# Fitting a nanobody to a helix and its flanking loops

The surface this nanobody covers is a short helix, with neighbouring loops and strands, on the UPF0125 protein KDG44_14005 from Pseudomonadota. The helix presents small alanine side chains beside an aspartate and a lysine.

Target sequence: MRIQVELAWSPRAGEVQLLTLTLPQGATIADAIAKAVARGVWDSPPELAPAVWGRARDASHPLRDGDRLELLRPLAADPMEARRRRHRGARQAKK

Starting nanobody: EVQLVESGGGLVQAGGSLRLSCVASGITLSGRNLAWYRQPPGNERDWVATIMPKSAYYADSVKGRFTVSRDNAKNTLYLQMNSLEPEDTATYYCWDIKTDIWGQGTLVTVSS

This is the structural model for those sequences.
Amino acid sequence: MRIQVELAWSPRAGEVQLLTLTLPQGATIADAIAKAVARGVWDSPPELAPAVWGRARDASHPLRDGDRLELLRPLAADPMEARRRRHRGARQAKK
Amino acid sequence: EVQLVESGGGLVQAGGSLRLSCVASGITLSGRNLAWYRQPPGNERDWVATIMPKSAYYADSVKGRFTVSRDNAKNTLYLQMNSLEPEDTATYYCWDIKTDIWGQGTLVTVSS
Repeated sequence: MRIQVELAWSPRAGEVQLLTLTLPQGATIADAIAKAVARGVWDSPPELAPAVWGRARDASHPLRDGDRLELLRPLAADPMEARRRRHRGARQAKK
Repeated sequence: EVQLVESGGGLVQAGGSLRLSCVASGITLSGRNLAWYRQPPGNERDWVATIMPKSAYYADSVKGRFTVSRDNAKNTLYLQMNSLEPEDTATYYCWDIKTDIWGQGTLVTVSS
């Protein structure tokens, strides 16, 4: 049995990217992130706060067919712009 | 061609331990995202664990009892299962997330 999950994230302010993932029944947020990495969405799993239908969830949370998985954080923008965006939202300023 | 082969299943008494192996060919497991699933008799496949290069995640029902690991030199994924319970009885499968390839499964039976 397969499920379809919609992955949503914001690569930059004002932009939302969507991807439909096909996963096995019982798949979790961790599996969805791993699938997106395998598809080339990111080079490695992002440091994002996952949410399903707007509620924060752990990576071990099981997904159901038709779920929307949101990855919440500020965009990792250009180096200087990201550091100056205050606030916001987004942000993983490494200082 | 990618192939995954599980082994190490068998009959074990409750409270016992077992280590499952998943040997890969056609891919190198180093750096890949992989998962263990299980299918109890007469039930749907359930998630057990997922391993990524720097993290591992476990179902609540196995947390603290099962450990997923890999040995890159042997191109092998392991599932160490401790404190086994009859509810752990299932066919266990490994899954390569990138290629969507599954192993054929190895049966674990936990008796009272």

Numbering is sequential along each chain and follows no antibody scheme. The binder's CDR loops meet target Ala30, Asp31, Ala34, Lys35 and Ala38 on the helix, while its framework also reaches target Pro24, Thr28 and Ser60. All structures and binding changes here are computed, reflecting a prediction model's judgement of each interface rather than a measurement. Each design is made from, and compared with, the best so far, called the working design.

## 1. Y57G

With Y57G, the design ranks far worse than the starting nanobody, and the edit is dropped. Binder Tyr57, in CDR2, lies against target Ala30 and Ala59. With glycine there, the model cannot place the binder reliably. Removing the side chain takes away nonpolar surface and loosens the backbone, and either could contribute.

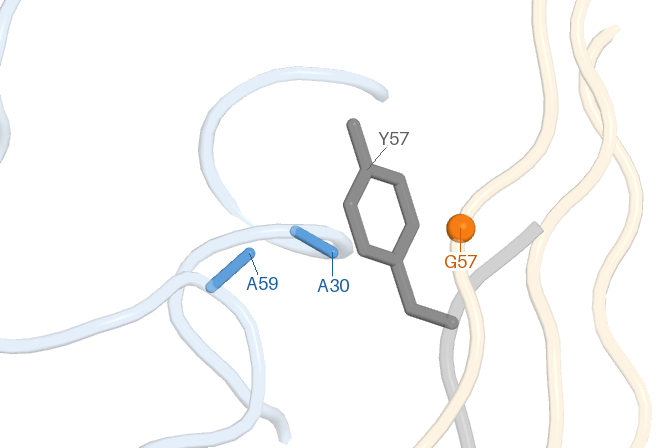
Y57G beside target Ala30 and Ala59, with the old side chain in gray, the new residue in orange and the target's residues in blue. These views use one predicted model apiece and draw its polar contacts as dashes; the text counts only contacts that most of the models share.

## 2. N33A

N33A gives a far better predicted binder, which becomes the working design. In CDR1, Asn33 rests on target Ala34 and hydrogen-bonds to its backbone, whereas Ala33 only grazes that residue. The gain comes despite a lost hydrogen bond, suggesting that a polar amide is a poor match for this alanine-rich face.

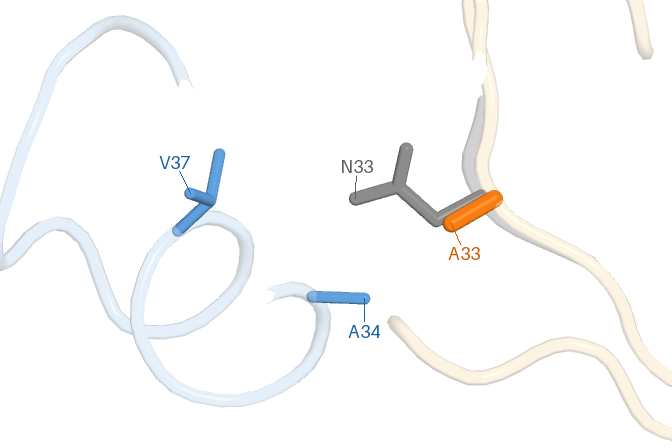
N33A with target Ala34 and Val37.

## 3. I97Q

I97Q is expected to reduce affinity sharply, so isoleucine stays. In CDR3, Ile97 sits against target Ala34 and Lys35 and makes a backbone hydrogen bond to the lysine. The glutamine design has no dependable pose. A flexible, polar side chain probably covers this part of the helix less well than a branched hydrocarbon.

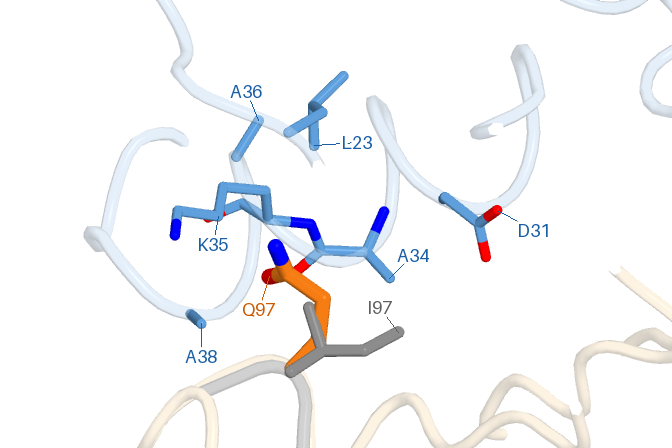
I97Q among target Leu23, Asp31, Ala34, Lys35, Ala36 and Ala38.

## 4. T50N/D100A

The pair T50N/D100A ranks far worse, and neither edit is kept. Thr50 in CDR2 hydrogen-bonds to target Asp31, and Asp100 in CDR3 forms a salt bridge with target Arg2. Asparagine changes the hydrogen-bonding geometry, alanine removes the charge, and the binder's placement becomes uncertain. Because the edits come together, their effects cannot be separated.

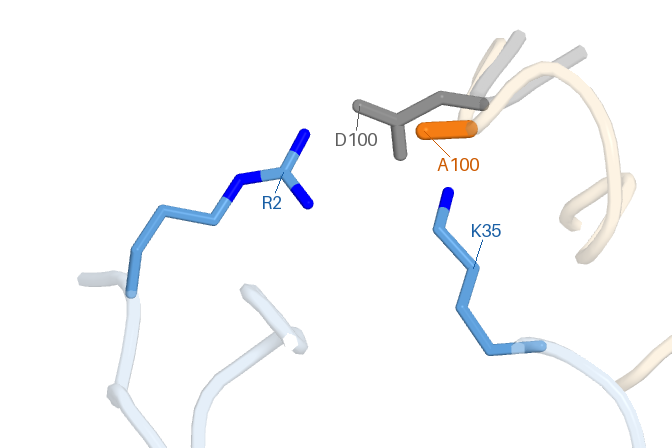
D100A near target Arg2 and Lys35, with the variant laid onto the earlier design's pose.

## 5. Y57V

Y57V leaves the ranking about the same, and the working design keeps tyrosine. Val57 still meets target Ala30 and Ala59 and adds Ser60, while binder Tyr37 loses touch with target Pro24. An aromatic ring is apparently not essential here, since a small, branched side chain can stand in for it.

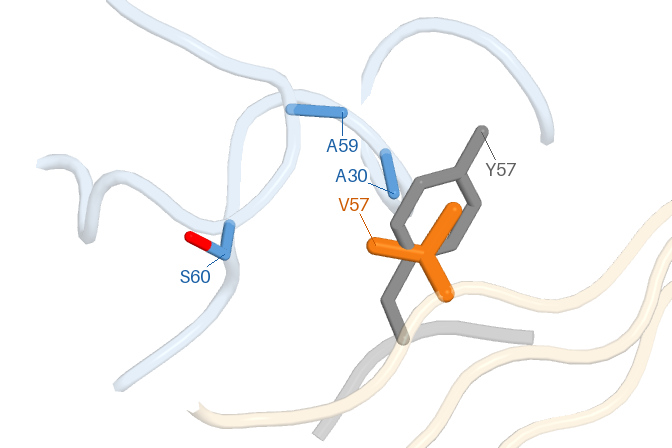
Y57V with target Ala30, Ala59 and Ser60.

## 6. T50R

T50R makes the nanobody much less likely to bind, by the model, and is set aside. Thr50 offers its hydroxyl to target Asp31. Arginine might seem a natural partner for that acid, yet the model finds no convincing arrangement for the complex. The likely difficulty is fitting so long a side chain where a short one already reaches the target.

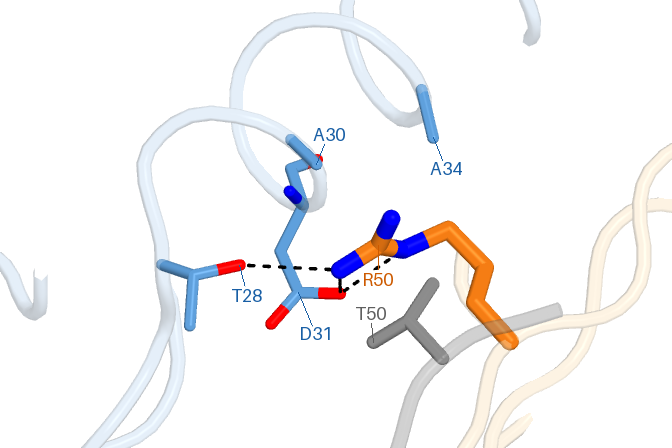
T50R with target Thr28, Ala30, Asp31 and Ala34.

## 7. S55V/I97V

Together, S55V/I97V rank better, and both edits enter the working design. Val97 preserves isoleucine's contacts with target Ala34 and Lys35, including the backbone hydrogen bond. Position 55 in CDR2 has no consistent target contact here as either serine or valine, and binder Tyr37 loses its contact with target Pro24. These contacts do not explain the gain, and neither edit can be credited alone.

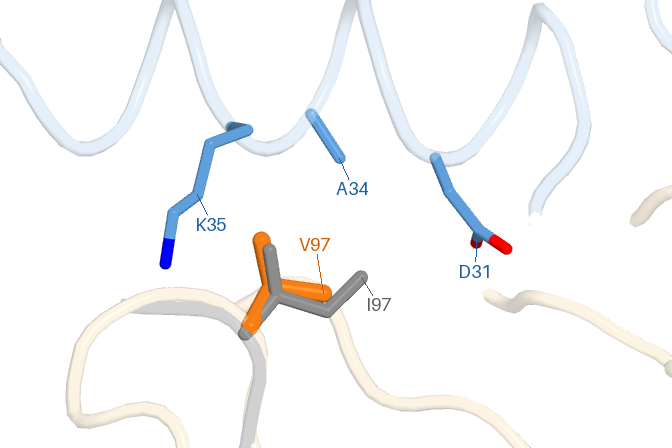
I97V with target Asp31, Ala34 and Lys35.

## 8. V97E

V97E yields a far poorer predicted binder, so valine remains. Where Val97 lies against target Ala34 and Lys35, Glu97 forms salt bridges with Arg2 and Lys35, makes a backbone hydrogen bond to Arg2 and touches Pro24. These attractive-looking contacts belong to a different pose. They apparently do not make up for giving up the original fit on the helix.

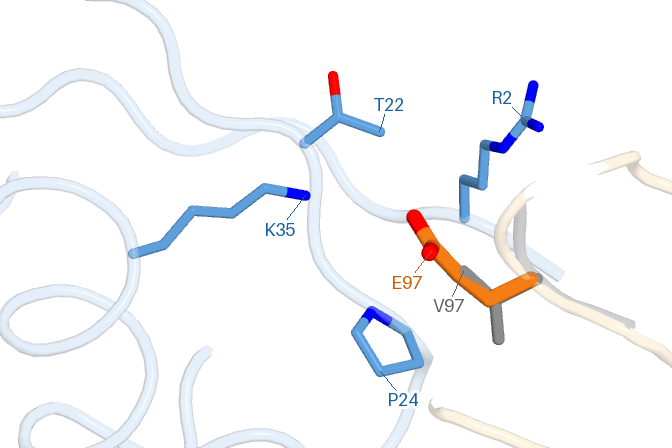
V97E with target Arg2, Thr22, Pro24 and Lys35, the old binder laid onto the new pose.

## 9. Y57M

The Y57M design ranks far worse and is not carried forward. Met57 touches target Ala30 and Ala59 just as tyrosine does, so the contacts leave the drop unexplained. Since valine was tolerated earlier, one possibility is that this position favors a side chain with less freedom of movement than methionine.

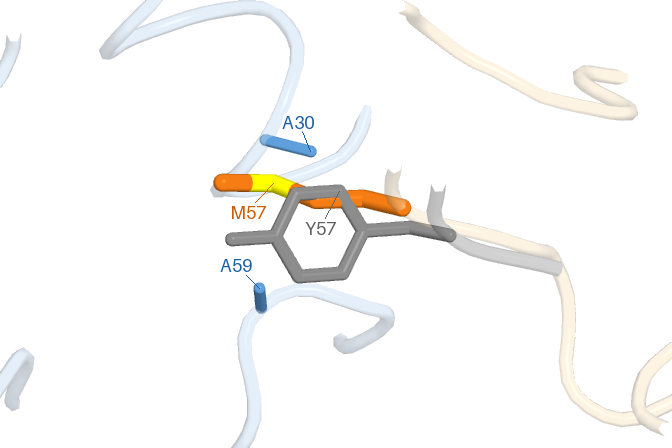
Y57M with target Ala30 and Ala59.

## 10. Y57R/V97S

Y57R/V97S is expected to reduce affinity greatly, and both edits are discarded. Tyr57 covers target Ala30 and Ala59, and Val97 covers target Ala34 and Lys35. After the edits, the model is unsure where the binder sits. Each edit puts a charged or polar group at a largely nonpolar contact, so either or both may be responsible.

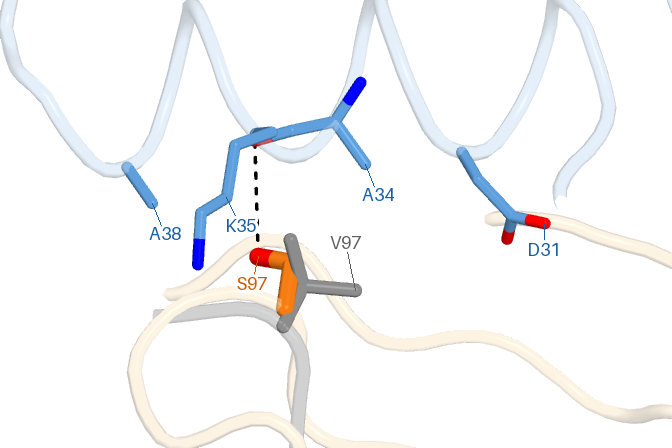
V97S with target Asp31, Ala34, Lys35 and Ala38.

## 11. Y57G

Y57G, now made on a working design carrying N33A/S55V/I97V, again ranks far worse. Gly57 keeps no lasting contact with the target, leaving Ala30 and Ala59 without the tyrosine that lay against them. The same result in both backgrounds supports the need for a side chain here, and Tyr57 stays.

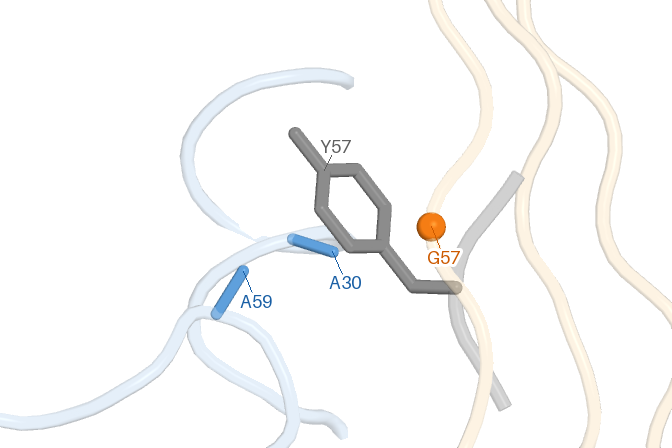
Y57G with target Ala30 and Ala59.

## 12. A33P

A33P is expected to enhance affinity and joins the working design. Ala33 only brushes target Ala34, but Pro33 fits against Ala34, Val37 and Ala38. Elsewhere, binder Thr50 gains contact with target Ala30, and binder Met52 with target Ile33. Proline's compact ring plausibly matches the helix surface, and its restricted backbone may also steady CDR1.

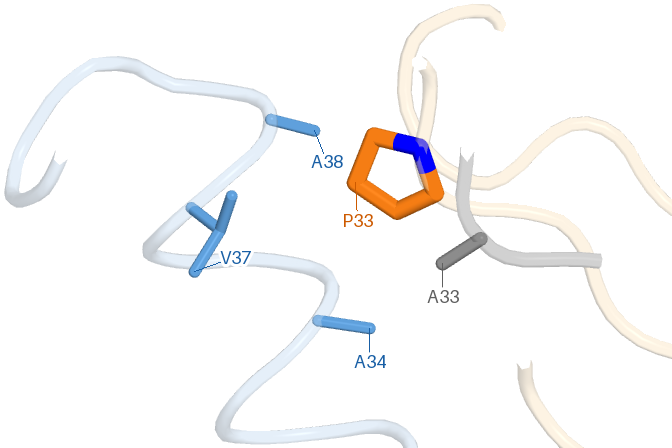
A33P with target Ala34, Val37 and Ala38.

## 13. P33I

With P33I, the design is a much poorer predicted binder, and proline is retained. Ile33 reaches the same target residues, Ala34, Val37 and Ala38, but the surroundings change. Binder Asp60 gains a hydrogen bond to target Ser60, while binder Thr50, Val55 and Lys98 lose the contacts they have in the working design with target Ala30, Pro45 and Ala38, respectively. The bulkier side chain may shift how the whole binder sits.

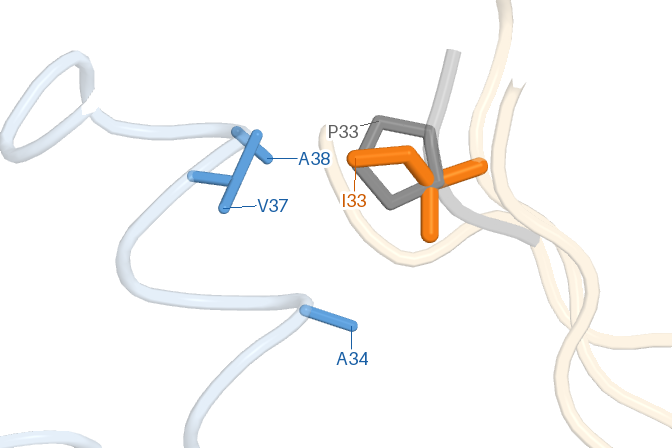
P33I with target Ala34, Val37 and Ala38.

## 14. K98I

K98I ranks far worse, so lysine stays. Lys98 in CDR3 leans on target Ala38, which Ile98 scarcely reaches, and binder Pro33 also loses contact with target Val37 and Ala38. Lysine's long hydrocarbon stem may supply reach that isoleucine lacks, even though isoleucine is the more hydrophobic residue.

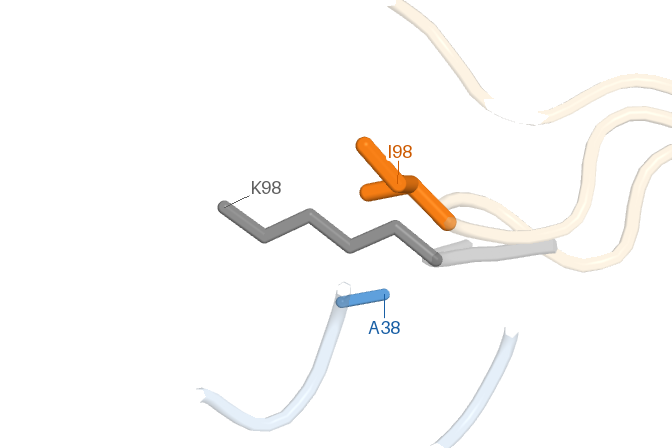
K98I with target Ala38.

## 15. T50F

By the model, T50F makes binding far less likely, and the edit is dropped. Thr50 now touches target Ala30 as well as hydrogen-bonding to Asp31. The phenylalanine design has no reliable placement. Its ring cannot replace that hydrogen bond and is probably too large for the space.

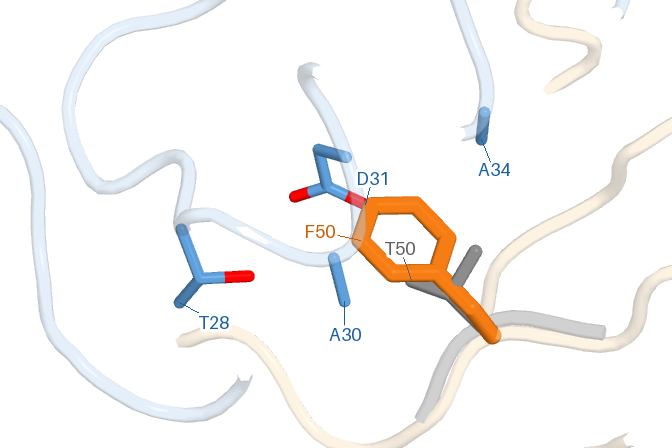
T50F near target Thr28, Ala30, Asp31 and Ala34, with the variant laid onto the earlier design's pose.

## 16. P33F

P33F produces a far poorer predicted binder, leaving the working design unchanged. Phe33 keeps proline's contacts with target Ala34 and Val37 but misses Ala38, and binder Val55 parts from target Pro45. Taken with the isoleucine result, this suggests that compact shape matters more here than added hydrophobic surface.

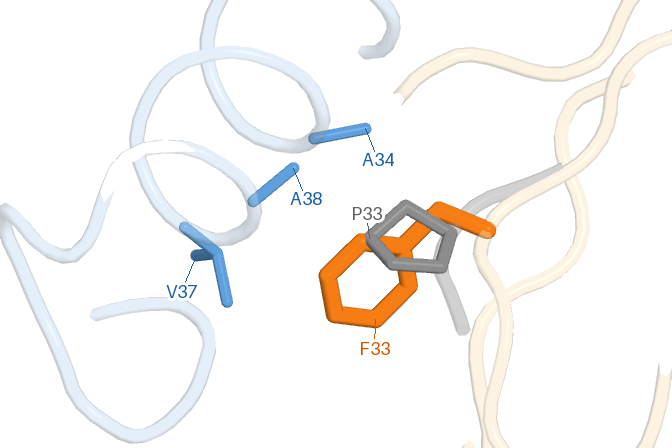
P33F with target Ala34, Val37 and Ala38.

## 17. M52V

The M52V design ranks better and becomes the working design. Met52 in CDR2 contacts target Ile33, Ala34 and Pro45, while Val52 keeps Ala34 and Pro45 and gives up Ile33. The contacts alone do not account for the gain. A short, branched side chain may fit more neatly and lose less freedom on binding than flexible methionine.

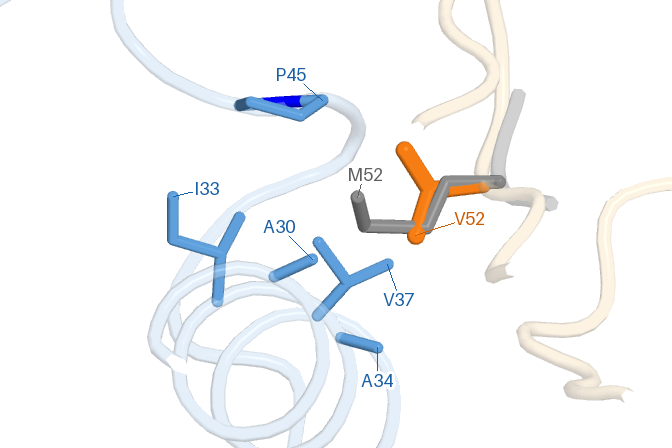
M52V with target Ala30, Ile33, Ala34, Val37 and Pro45.

## 18. T50F

T50F, this time with Val52 nearby in the binder, again ranks far worse, and threonine stays. The edit removes the side chain that meets target Ala30 and Asp31, and the model settles on no trustworthy pose. Shrinking the residue at position 52 evidently does not make an aromatic ring acceptable at 50.

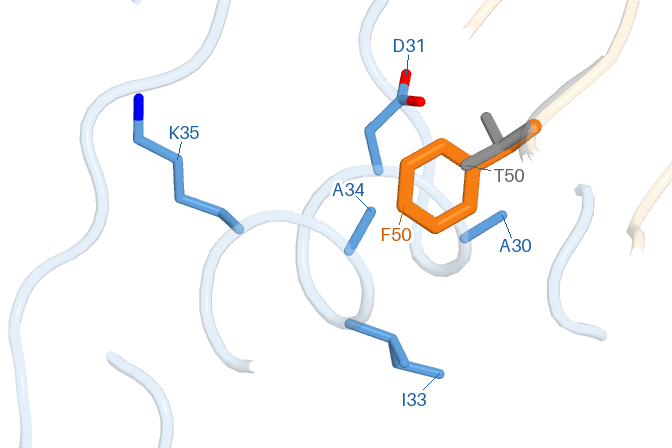
T50F near target Ala30, Asp31, Ile33, Ala34 and Lys35, with the variant laid onto the earlier design's pose.

## 19. V52T

V52T is expected to reduce affinity and is not kept. Val52 touches target Ala34 and Pro45, whereas Thr52 retains only Ala34. Threonine has nearly valine's shape, with a hydroxyl in place of a methyl group, so the result points to a preference for nonpolar surface beside the target's proline.

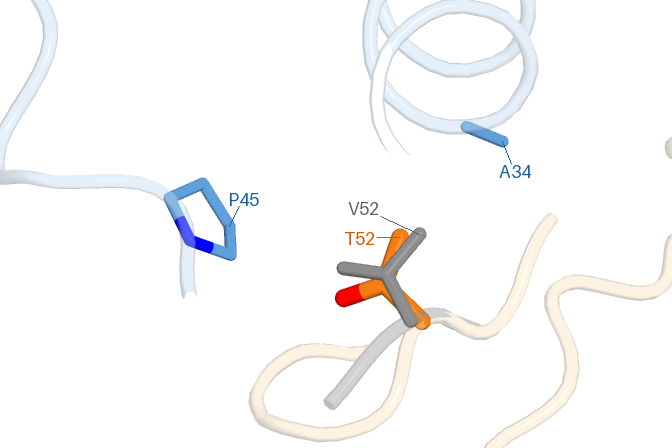
V52T with target Ala34 and Pro45.

## What this target wants from a binder

The best design overall is design 17, which carries N33P/M52V/S55V/I97V. It ranks far better than the starting nanobody, and the model is confident in its interface.

Final nanobody: EVQLVESGGGLVQAGGSLRLSCVASGITLSGRPLAWYRQPPGNERDWVATIVPKVAYYADSVKGRFTVSRDNAKNTLYLQMNSLEPEDTATYYCWDVKTDIWGQGTLVTVSS

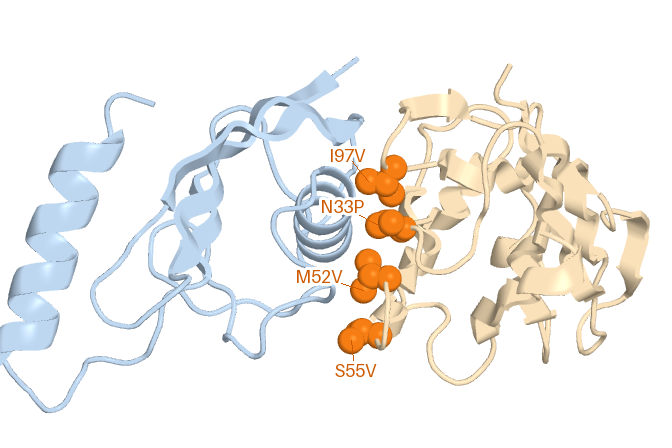
The whole final complex, with the target in pale blue, the binder in pale orange and the side chains that differ from the start as orange spheres.

The predictions favor compact, nonpolar side chains around target Ala34. Proline does best at binder position 33, where it also spans target Val37 and Ala38, and valine does best at 52, reaching target Pro45. Position 97 suits valine or isoleucine, with a backbone hydrogen bond to target Lys35. Binder Val55 also meets Pro45 in the final complex, though its contribution is never isolated.

Target Asp31 is the polar anchor, hydrogen-bonded by binder Tyr37, Trp47 and Thr50, and the small, hydroxyl-bearing threonine is preferred over every replacement tried. At the edges, the model favors tyrosine at 57 over target Ala30 and Ala59, with valine tolerated, and the long Lys98 beside target Ala38. Binder Trp95 and Trp102 cover target Pro24, and binder Asp100 pairs with target Arg2, but none of these is tested alone.

The predictions argue against large side chains at 33 and 50, asparagine at 33, threonine at 52, glycine or methionine at 57, glutamine or glutamate at 97, and isoleucine at 98. On this surface, they favor a close fit to the helix over extra bulk or new charged contacts.